Designing a minibinder against a Knr4/Smi1-like protein

How do you grip a surface that mixes negative charge with greasy rings? This site on a Knr4/Smi1-like domain-containing protein from an unclassified Microbacterium sets aspartates and glutamates among tryptophans, histidines and a small glycine-rich loop. A binder has to cover the nonpolar parts while compensating any charged groups it cuts off from water. All structures and binding effects here are computed, not measured.

The target sequence: MDDLIVAIQSLARSGEAKVGSGVSEQEIGEAEALLGSFPPDFRVYLRTFGWMSIGSEEFFGLGPDVQHPSMLITNATLHERADGGLPSDMITFLNNGAGDLACFRGRPDTDDGGTVYWFLHETRELEATGQTFTEFVREIIDWVLDESNS

The starting binder, 75 residues long: MSIKRFRFRGETYYRLPFLDRETGDIAYLKVPAEELPRYLPIYEEYLRTGRLPFPPGPARPTPDGQRVKYYTVRR

Structure prediction before any mutation:
Amino acid sequence: MDDLIVAIQSLARSGEAKVGSGVSEQEIGEAEALLGSFPPDFRVYLRTFGWMSIGSEEFFGLGPDVQHPSMLITNATLHERADGGLPSDMITFLNNGAGDLACFRGRPDTDDGGTVYWFLHETRELEATGQTFTEFVREIIDWVLDESNS
Amino acid sequence: MSIKRFRFRGETYYRLPFLDRETGDIAYLKVPAEELPRYLPIYEEYLRTGRLPFPPGPARPTPDGQRVKYYTVRR
């Protein structure tokens, strides 16, 4: 996770990412009371940045740097549970812009250990990526660097 | 509204936005990168005429209250 944070900060300095200032453990805990527990690496993201975008990929987040109420992870997750068919034990952290939701389970004691899933809008089914949040973000960073010829 | 590039399942995709002027709903078409040359002329015709190249379908609200529908190009 530390190498990921450094990579994101470097992208923010070059203008290829935007980041917030991070949020408190109390604010994180309040969100968890509503949604379920966050994986440890996702908590580090919230504490460190609170919110981010990498290239055109916008992550849901917390705190005053969230640019729209629809990008608050609490609003996004509760909305998709209520209207989008997202299972009540899933927390979504990204919409790819085409209606598919990147998400993970809000139960840290499960065997899937913070595995990222796609919730597919067409089928309303979960497809495991085999990645942690850290690995998912790493792939986006690598893609942005390759495509932007930064 | 602009065309957005994004990553999905290890591949690059584009999102083409269409406004349904009769309802105010937005439709997004998910296009794999290799299909974009096929769909750009269709999109440009939509921009010129305002006619949707697909039938209207059900839309649902976002948290901001915008009504949105999502479509995927079949390969």
């Amino acid at each position: 996770m530390d190498d990921l944070i450094v990579a994101i900060q470097s992208l923010a300095r070059s203008g290829e990412a935007k980041v917030g200032s991070g949020v408190s453990e109390q604010e994180i805990g309040e969100a968890e009371a509503l949604l379920g527990s966050f994986p440890p690496d996702f908590r580090v993201y919230l504490r460190t940045f609170g919110w981010m975008s990498i290239g055109s990929e916008e992550f849901f987040g917390l705190g005053p740097d969230v640019q729209h109420p629809s990008m608050l992870i609490t609003n996004a997750t509760l909305h998709e549970r209520a209207d989008g068919g997202l299972p009540s034990d899933m927390i979504t952290f990204l919409n790819n812009g085409a209606g598919d939701l990147a998400c993970f389970r809000g139960r840290p004691d499960t065997d899937d250990g913070g595995t990222v899933y796609w919730f597919l809008h067409e089928t309303r089914e979960l497809e495991a990526t085999g990645q942690t949040f850290t690995e998912f973000v790493r792939e986006i960073i690598d893609w942005v660097l390759d495509e932007s010829n930064s | 509204m602009s065309i957005k590039r994004f990553r999905f399942r290890g591949e690059t995709y584009y999102r083409l936005p269409f406004l349904d002027r009769e309802t105010g709903d937005i439709a997004y078409l998910k296009v794999p990168a290799e299909e974009l040359p096929r769909y750009l002329p269709i999109y440009e015709e939509y921009l010129r005429t305002g006619r949707l190249p697909f039938p209207p379908g059900p839309a649902r609200p976002t948290p901001d209250g915008q009504r949105v529908k999502y479509y995927t190009v079949r390969r």

Each trial makes one or more substitutions in the parent sequence, meaning the best binder so far, and is judged against it.

1. Can you tell whether changing the binder's Phe6 to Gln, Phe8 to Asn and Tyr70 to Arg compromises binding? It does, severely, in the prediction, and the parent sequence stays. In the parent, Phe6 rests on the target's Asn96 and Ala98, Phe8 on its Asp100, Trp118 and Leu120, and Tyr70 on its Ala98, Gly99 and His121. The variant finds no reliable binding position. Replacing these rings with polar groups probably removes too much packing, though the blame cannot be divided.

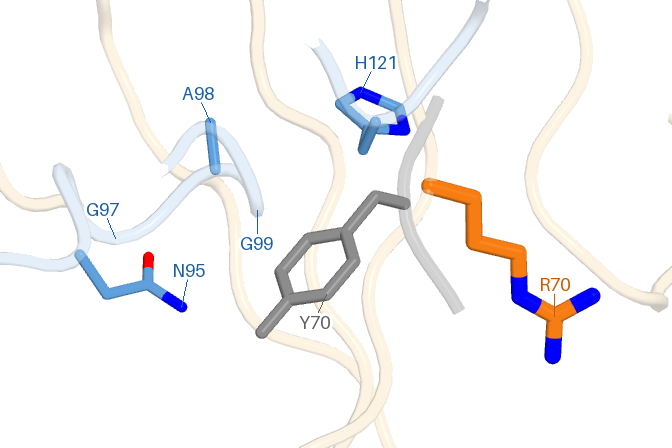
Binder Tyr70 to Arg, overlaid on the parent's pose near target Ala98, Gly99 and His121, with the old side chain gray, the new one orange and target residues blue. Each close-up shows one of several predicted models, with close polar atoms joined by dashes; a bond that most other predictions lack is treated as absent in the text.

2. Does Arg7 to Tyr disrupt the binder's association with the target? No, predicted association improves, and this becomes the parent sequence. On the binder's first strand, Arg7 lies against the target's Trp143 and makes a backbone hydrogen bond to its Glu57. Tyrosine keeps the Trp143 contact, reaches Ile140 and hydrogen-bonds to Glu139, all on one target helix. A ring with a polar tip seems to suit this mixed patch. Elsewhere, binder Arg15 gains a hydrogen bond to the backbone of target Gly97, while binder Arg60 loses its salt bridge to Asp83.

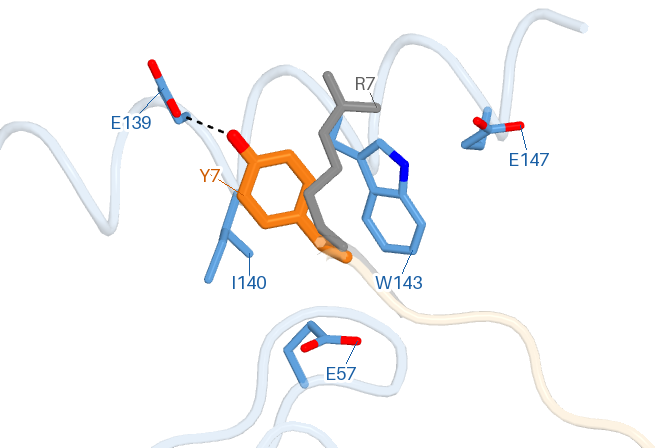
Binder Arg7 to Tyr, with target Glu57, Glu139, Ile140 and Trp143.

3. Would you expect Tyr7 to Glu to loosen the binder's hold? Yes, the modelled hold is far looser, so Tyr7 stays. Its packing on the target's Ile140 and Trp143 and its hydrogen bond to Glu139 give way to a complex that cannot be placed with confidence. Repulsion is the likely cause, since the new carboxylate would sit near the target's Glu57 and Glu139.

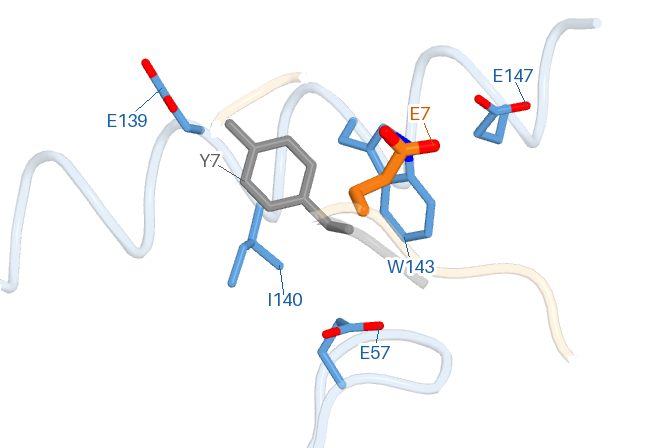
Binder Tyr7 to Glu, overlaid on the parent's pose near target Glu57, Glu139 and Trp143.

4. Is binding compromised by Tyr7 to Glu together with Arg15 to Pro and Asp64 to Glu? Yes, predicted binding falls sharply, and none is kept. Again no dependable complex emerges. In the parent, Arg15 on the second strand bonds to the target's Gly97 backbone, while the loop residue Asp64 only grazes its His68 and Ser70. Proline fits poorly in most strands, but Glu7 alone already causes a large loss, so we learn little about its companions.

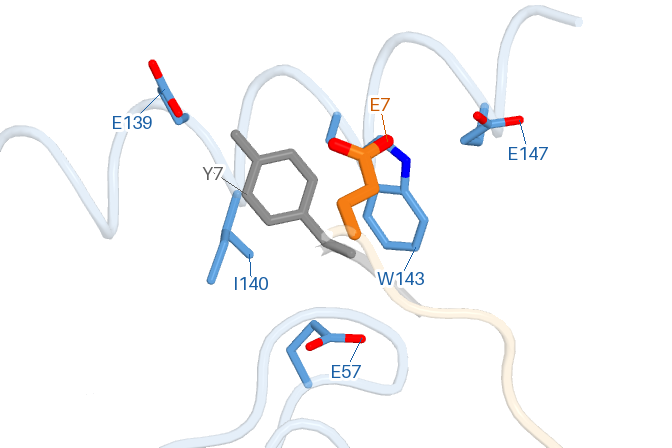
Binder Tyr7 to Glu, overlaid on the parent's pose beside target Glu139, Ile140 and Trp143.

5. Does Thr12 to Leu disrupt association? Yes, computed association is much weaker, and threonine stays. From the binder's second strand, Thr12 hydrogen-bonds to the target's Trp143. Leucine has no hydroxyl and merely brushes the target's Glu147. Binder Tyr7 also loses its contacts with Glu139 and Ile140, and Arg15 its bond to Gly97, suggesting that the small polar residue helps seat the surrounding strands.

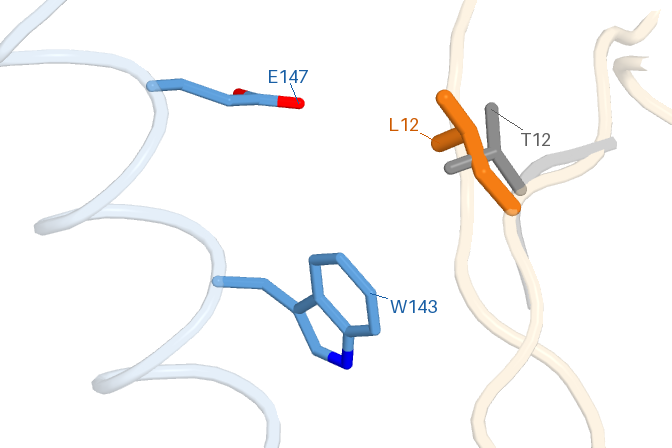
Binder Thr12 to Leu, with target Trp143 and Glu147.

6. Would you expect Arg5 to Lys to loosen the hold? No, the predicted hold is about the same, and the parent sequence is retained. Arg5, on the first strand, packs against the target's Glu147 and forms a salt bridge with it. Lysine preserves the bridge and leans on the target's Trp143. Either long, positive side chain appears able to do this job.

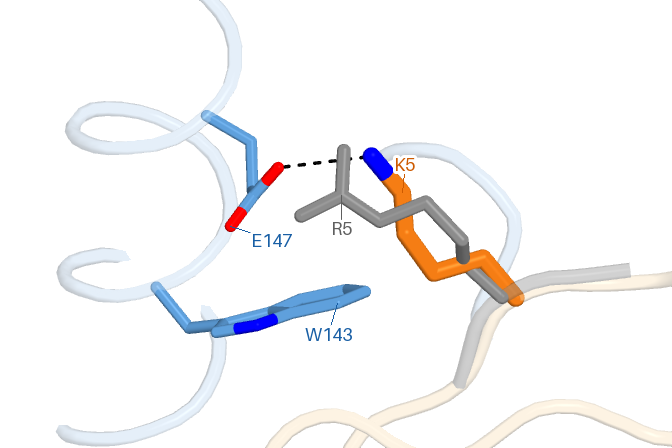
Binder Arg5 to Lys, with target Trp143 and Glu147.

7. What about Lys4 to Tyr, Phe6 to Leu and Arg9 to Ile: do they compromise binding? Yes, heavily, according to the model, and all are dropped. In the parent, Lys4 hardly meets the target's Ser56, Phe6 covers its Asn96 and Ala98, and the loop residue Arg9 lies on its Trp118 while pairing with Glu127. The variant has no convincing bound arrangement. Isoleucine cannot make that salt bridge and leucine lacks a flat ring, but no substitution here is tested alone.

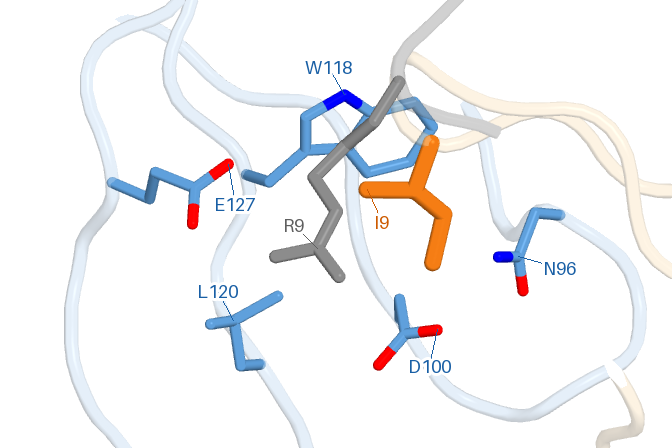
Binder Arg9 to Ile, overlaid on the parent's pose near target Trp118 and Glu127.

8. Does Arg5 to Leu disrupt association? Yes, predicted association suffers badly, so Arg5 stays. Where arginine pairs with the target's Glu147, leucine offers only hydrocarbon, and the binder no longer settles into a reliable position. Since lysine is tolerated, positive charge is probably what matters here.

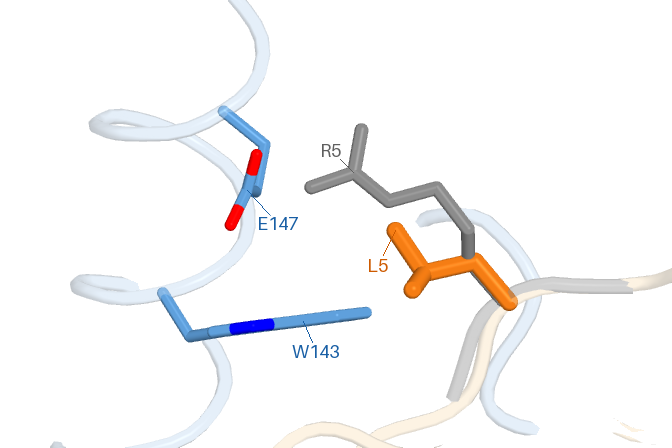
Binder Arg5 to Leu, overlaid on the parent's pose near target Trp143 and Glu147.

9. Would you expect Tyr70 to His to loosen the hold? No, the computed hold is essentially unchanged, and the parent keeps tyrosine. On the binder's fifth strand, both rings cover the target's Ala98, Gly99 and His121. Histidine adds a hydrogen bond to the Ala98 backbone, without evident benefit. A flat side chain against these loops may be the main requirement.

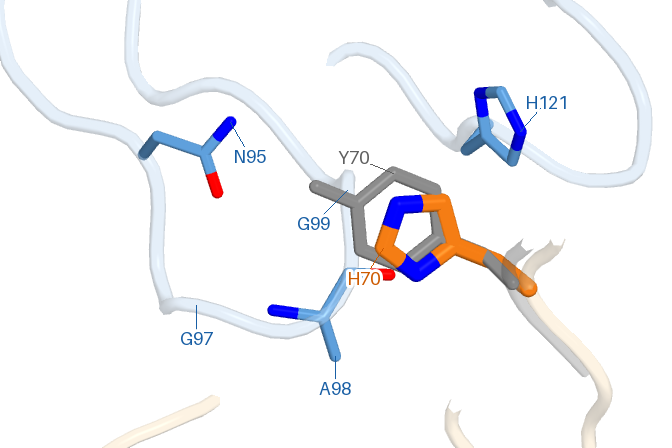
Binder Tyr70 to His, with target Ala98, Gly99 and His121.

10. Can you tell whether Lys30 to Gln compromises binding? It does: predicted binding is weaker, and lysine stays. Lys30, on the third strand, packs on the target's Ala98 and forms a salt bridge with its Asp100. Glutamine keeps the packing but has no charge for the bridge. New contacts elsewhere, including a salt bridge from binder Arg74 to target Glu122, apparently do not make up the loss.

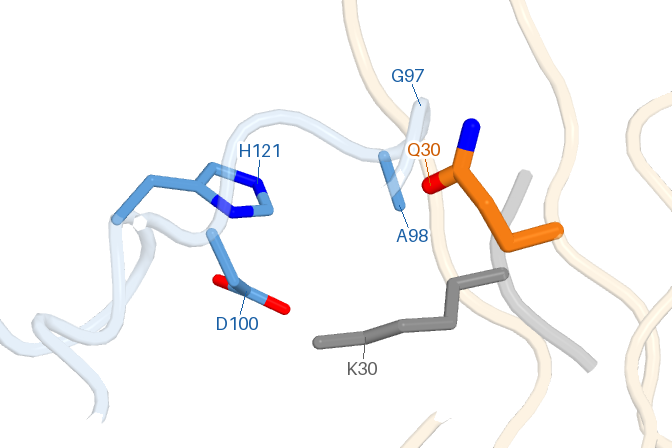
Binder Lys30 to Gln, with target Ala98 and Asp100.

11. Does Tyr7 to Asn disrupt association? No, modelled association is about equal, and Tyr7 remains in the parent. Asparagine gives up tyrosine's contacts with the target's Glu139 and Ile140, but touches Trp143 and makes a backbone hydrogen bond to Glu57. The backbone of binder Gly10 now bonds to Glu139, which may compensate. So a ring is not essential: both neutral, hydrogen-bonding residues do well here, arginine less well and glutamate very poorly.

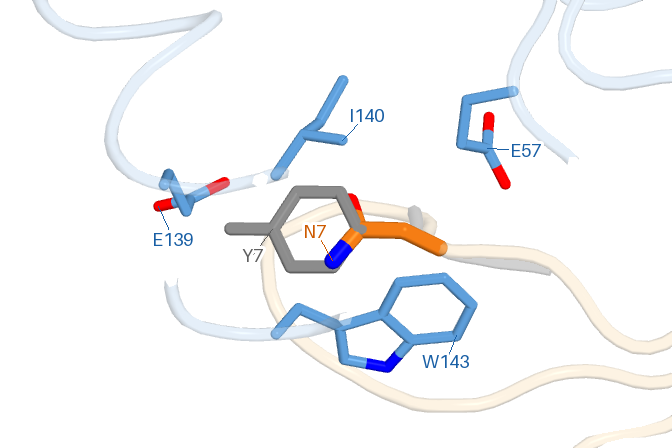
Binder Tyr7 to Asn, with target Glu57, Glu139, Ile140 and Trp143.

12. Would you expect Pro63 to Leu to loosen the hold? No, it is predicted to tighten it, and Leu63 joins the parent sequence. In a binder loop, Pro63 rests on the target's helical residues Ser70 and His79. Leucine keeps those contacts and extends to Asn75. The longer nonpolar side chain probably covers this surface more fully, although removing proline may also let the loop adjust.

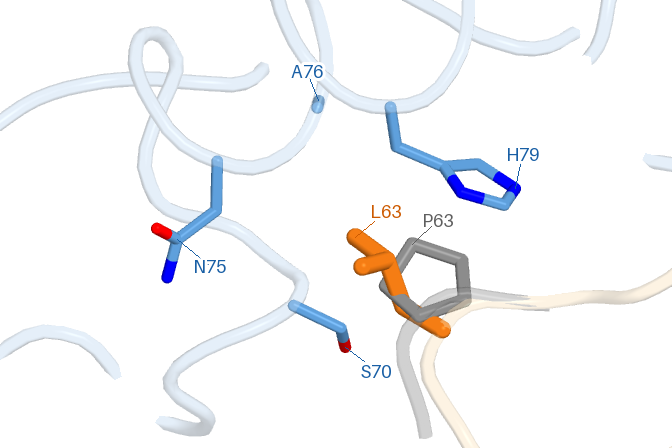
Binder Pro63 to Leu, with target Ser70, Asn75 and His79.

13. Is binding compromised by Lys30 to Asn? Yes, the predicted loss is large, and Lys30 stays. Like glutamine, asparagine touches the target's Ala98 but forfeits the Asp100 salt bridge, and binder Arg74 again pairs with target Glu122. This time binder Tyr7 also loses the packing it has in the current parent against the target's Glu57, Trp118 and Phe136. Both amides point to a need for positive charge, and the shorter one may disturb the wider fit more.

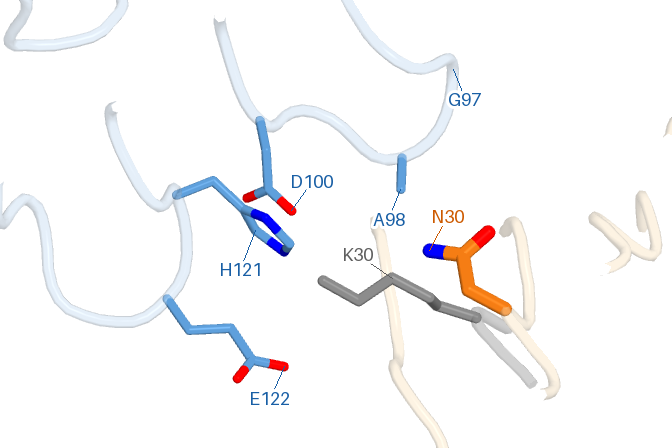
Binder Lys30 to Asn, with target Ala98, Asp100 and Glu122.

14. Does Phe8 to Asn, on its own, disrupt association? Yes, computed association weakens, so Phe8 is kept. This first-strand ring packs on the target's Asp100, Trp118 and Leu120. Asparagine trades all that for a hydrogen bond to the target's Asn96, while binder Arg9 picks up contact with Trp118 and Tyr7 loses Phe136. A small amide seems a poor cover for the nonpolar surface of tryptophan and leucine.

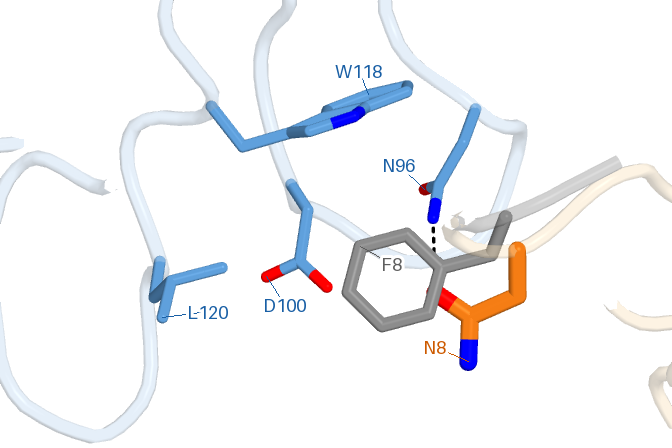
Binder Phe8 to Asn, with target Asn96, Asp100, Trp118 and Leu120.

15. Would you expect Ser2 to Ala, Tyr39 to Trp and Thr72 to Phe to loosen the hold? No, together they tighten the predicted hold, and all enter the parent sequence. Neither position 2, in a loop, nor position 39, in a helix, makes lasting contact with the target before or after. On the fifth strand, Thr72 packs on and hydrogen-bonds to the target's Glu122, and phenylalanine retains only the packing. These contacts do not explain the gain, and no single substitution can take the credit.

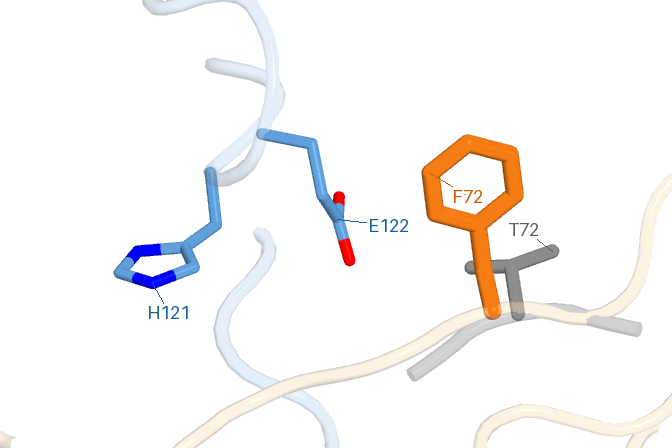
Binder Thr72 to Phe, with target His121 and Glu122.

16. Can you tell whether Arg15 to Lys compromises binding? It does, and by a wide margin in the prediction, so arginine stays. Lysine keeps the charge and the hydrogen bond to the target's Gly97 backbone, and even packs against that glycine. Elsewhere, binder Arg5 loses its backbone hydrogen bond to target Ser56. Arginine's broad, flat tip may help align the strands, but the contacts hardly account for so large a drop.

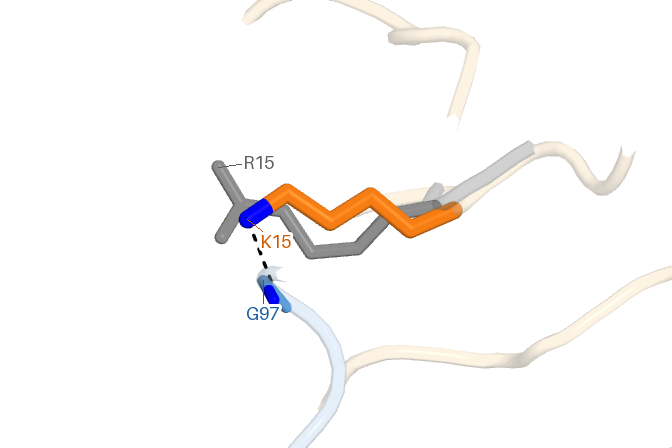
Binder Arg15 to Lys, with target Gly97.

The best design overall comes from trial 15 and carries Ser2 to Ala, Arg7 to Tyr, Tyr39 to Trp, Pro63 to Leu and Thr72 to Phe. It is predicted to bind far better than the starting binder, with a confidently modelled interface.

Its sequence: MAIKRFYFRGETYYRLPFLDRETGDIAYLKVPAEELPRWLPIYEEYLRTGRLPFPPGPARPTLDGQRVKYYFVRR

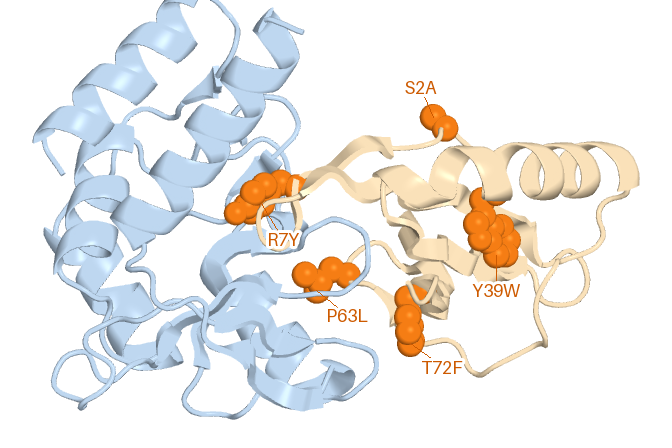
The whole final complex, with the target pale blue, the binder pale orange and side chains that differ from the start as orange spheres.

So what does this target want? The predictions favor an interface built around the binder's first strand, with arginine or lysine at position 5 for the target's Glu147, a neutral hydrogen-bonding residue such as tyrosine at 7 beside Glu139 and Trp143, and phenylalanine at 8 over Trp118 and Leu120. Binder Phe6 and Arg9 also make contact, but are never tested singly. Beyond that strand, the predictions favor threonine at 12 for the target's Trp143, arginine at 15 for its Gly97 backbone, lysine at 30 for its Asp100, leucine at 63 against its Asn75 and His79, and tyrosine or histidine at 70 over its Ala98 and Gly99. Binder Ala2, Trp39 and Phe72 are supported only as a set.

The same predictions argue against negative charge at binder position 7, loss of positive charge at 5 or 30, a small polar residue at 8 and leucine at 12. They also warn against treating lysine and arginine as interchangeable: the swap is tolerated at position 5 and very costly at 15.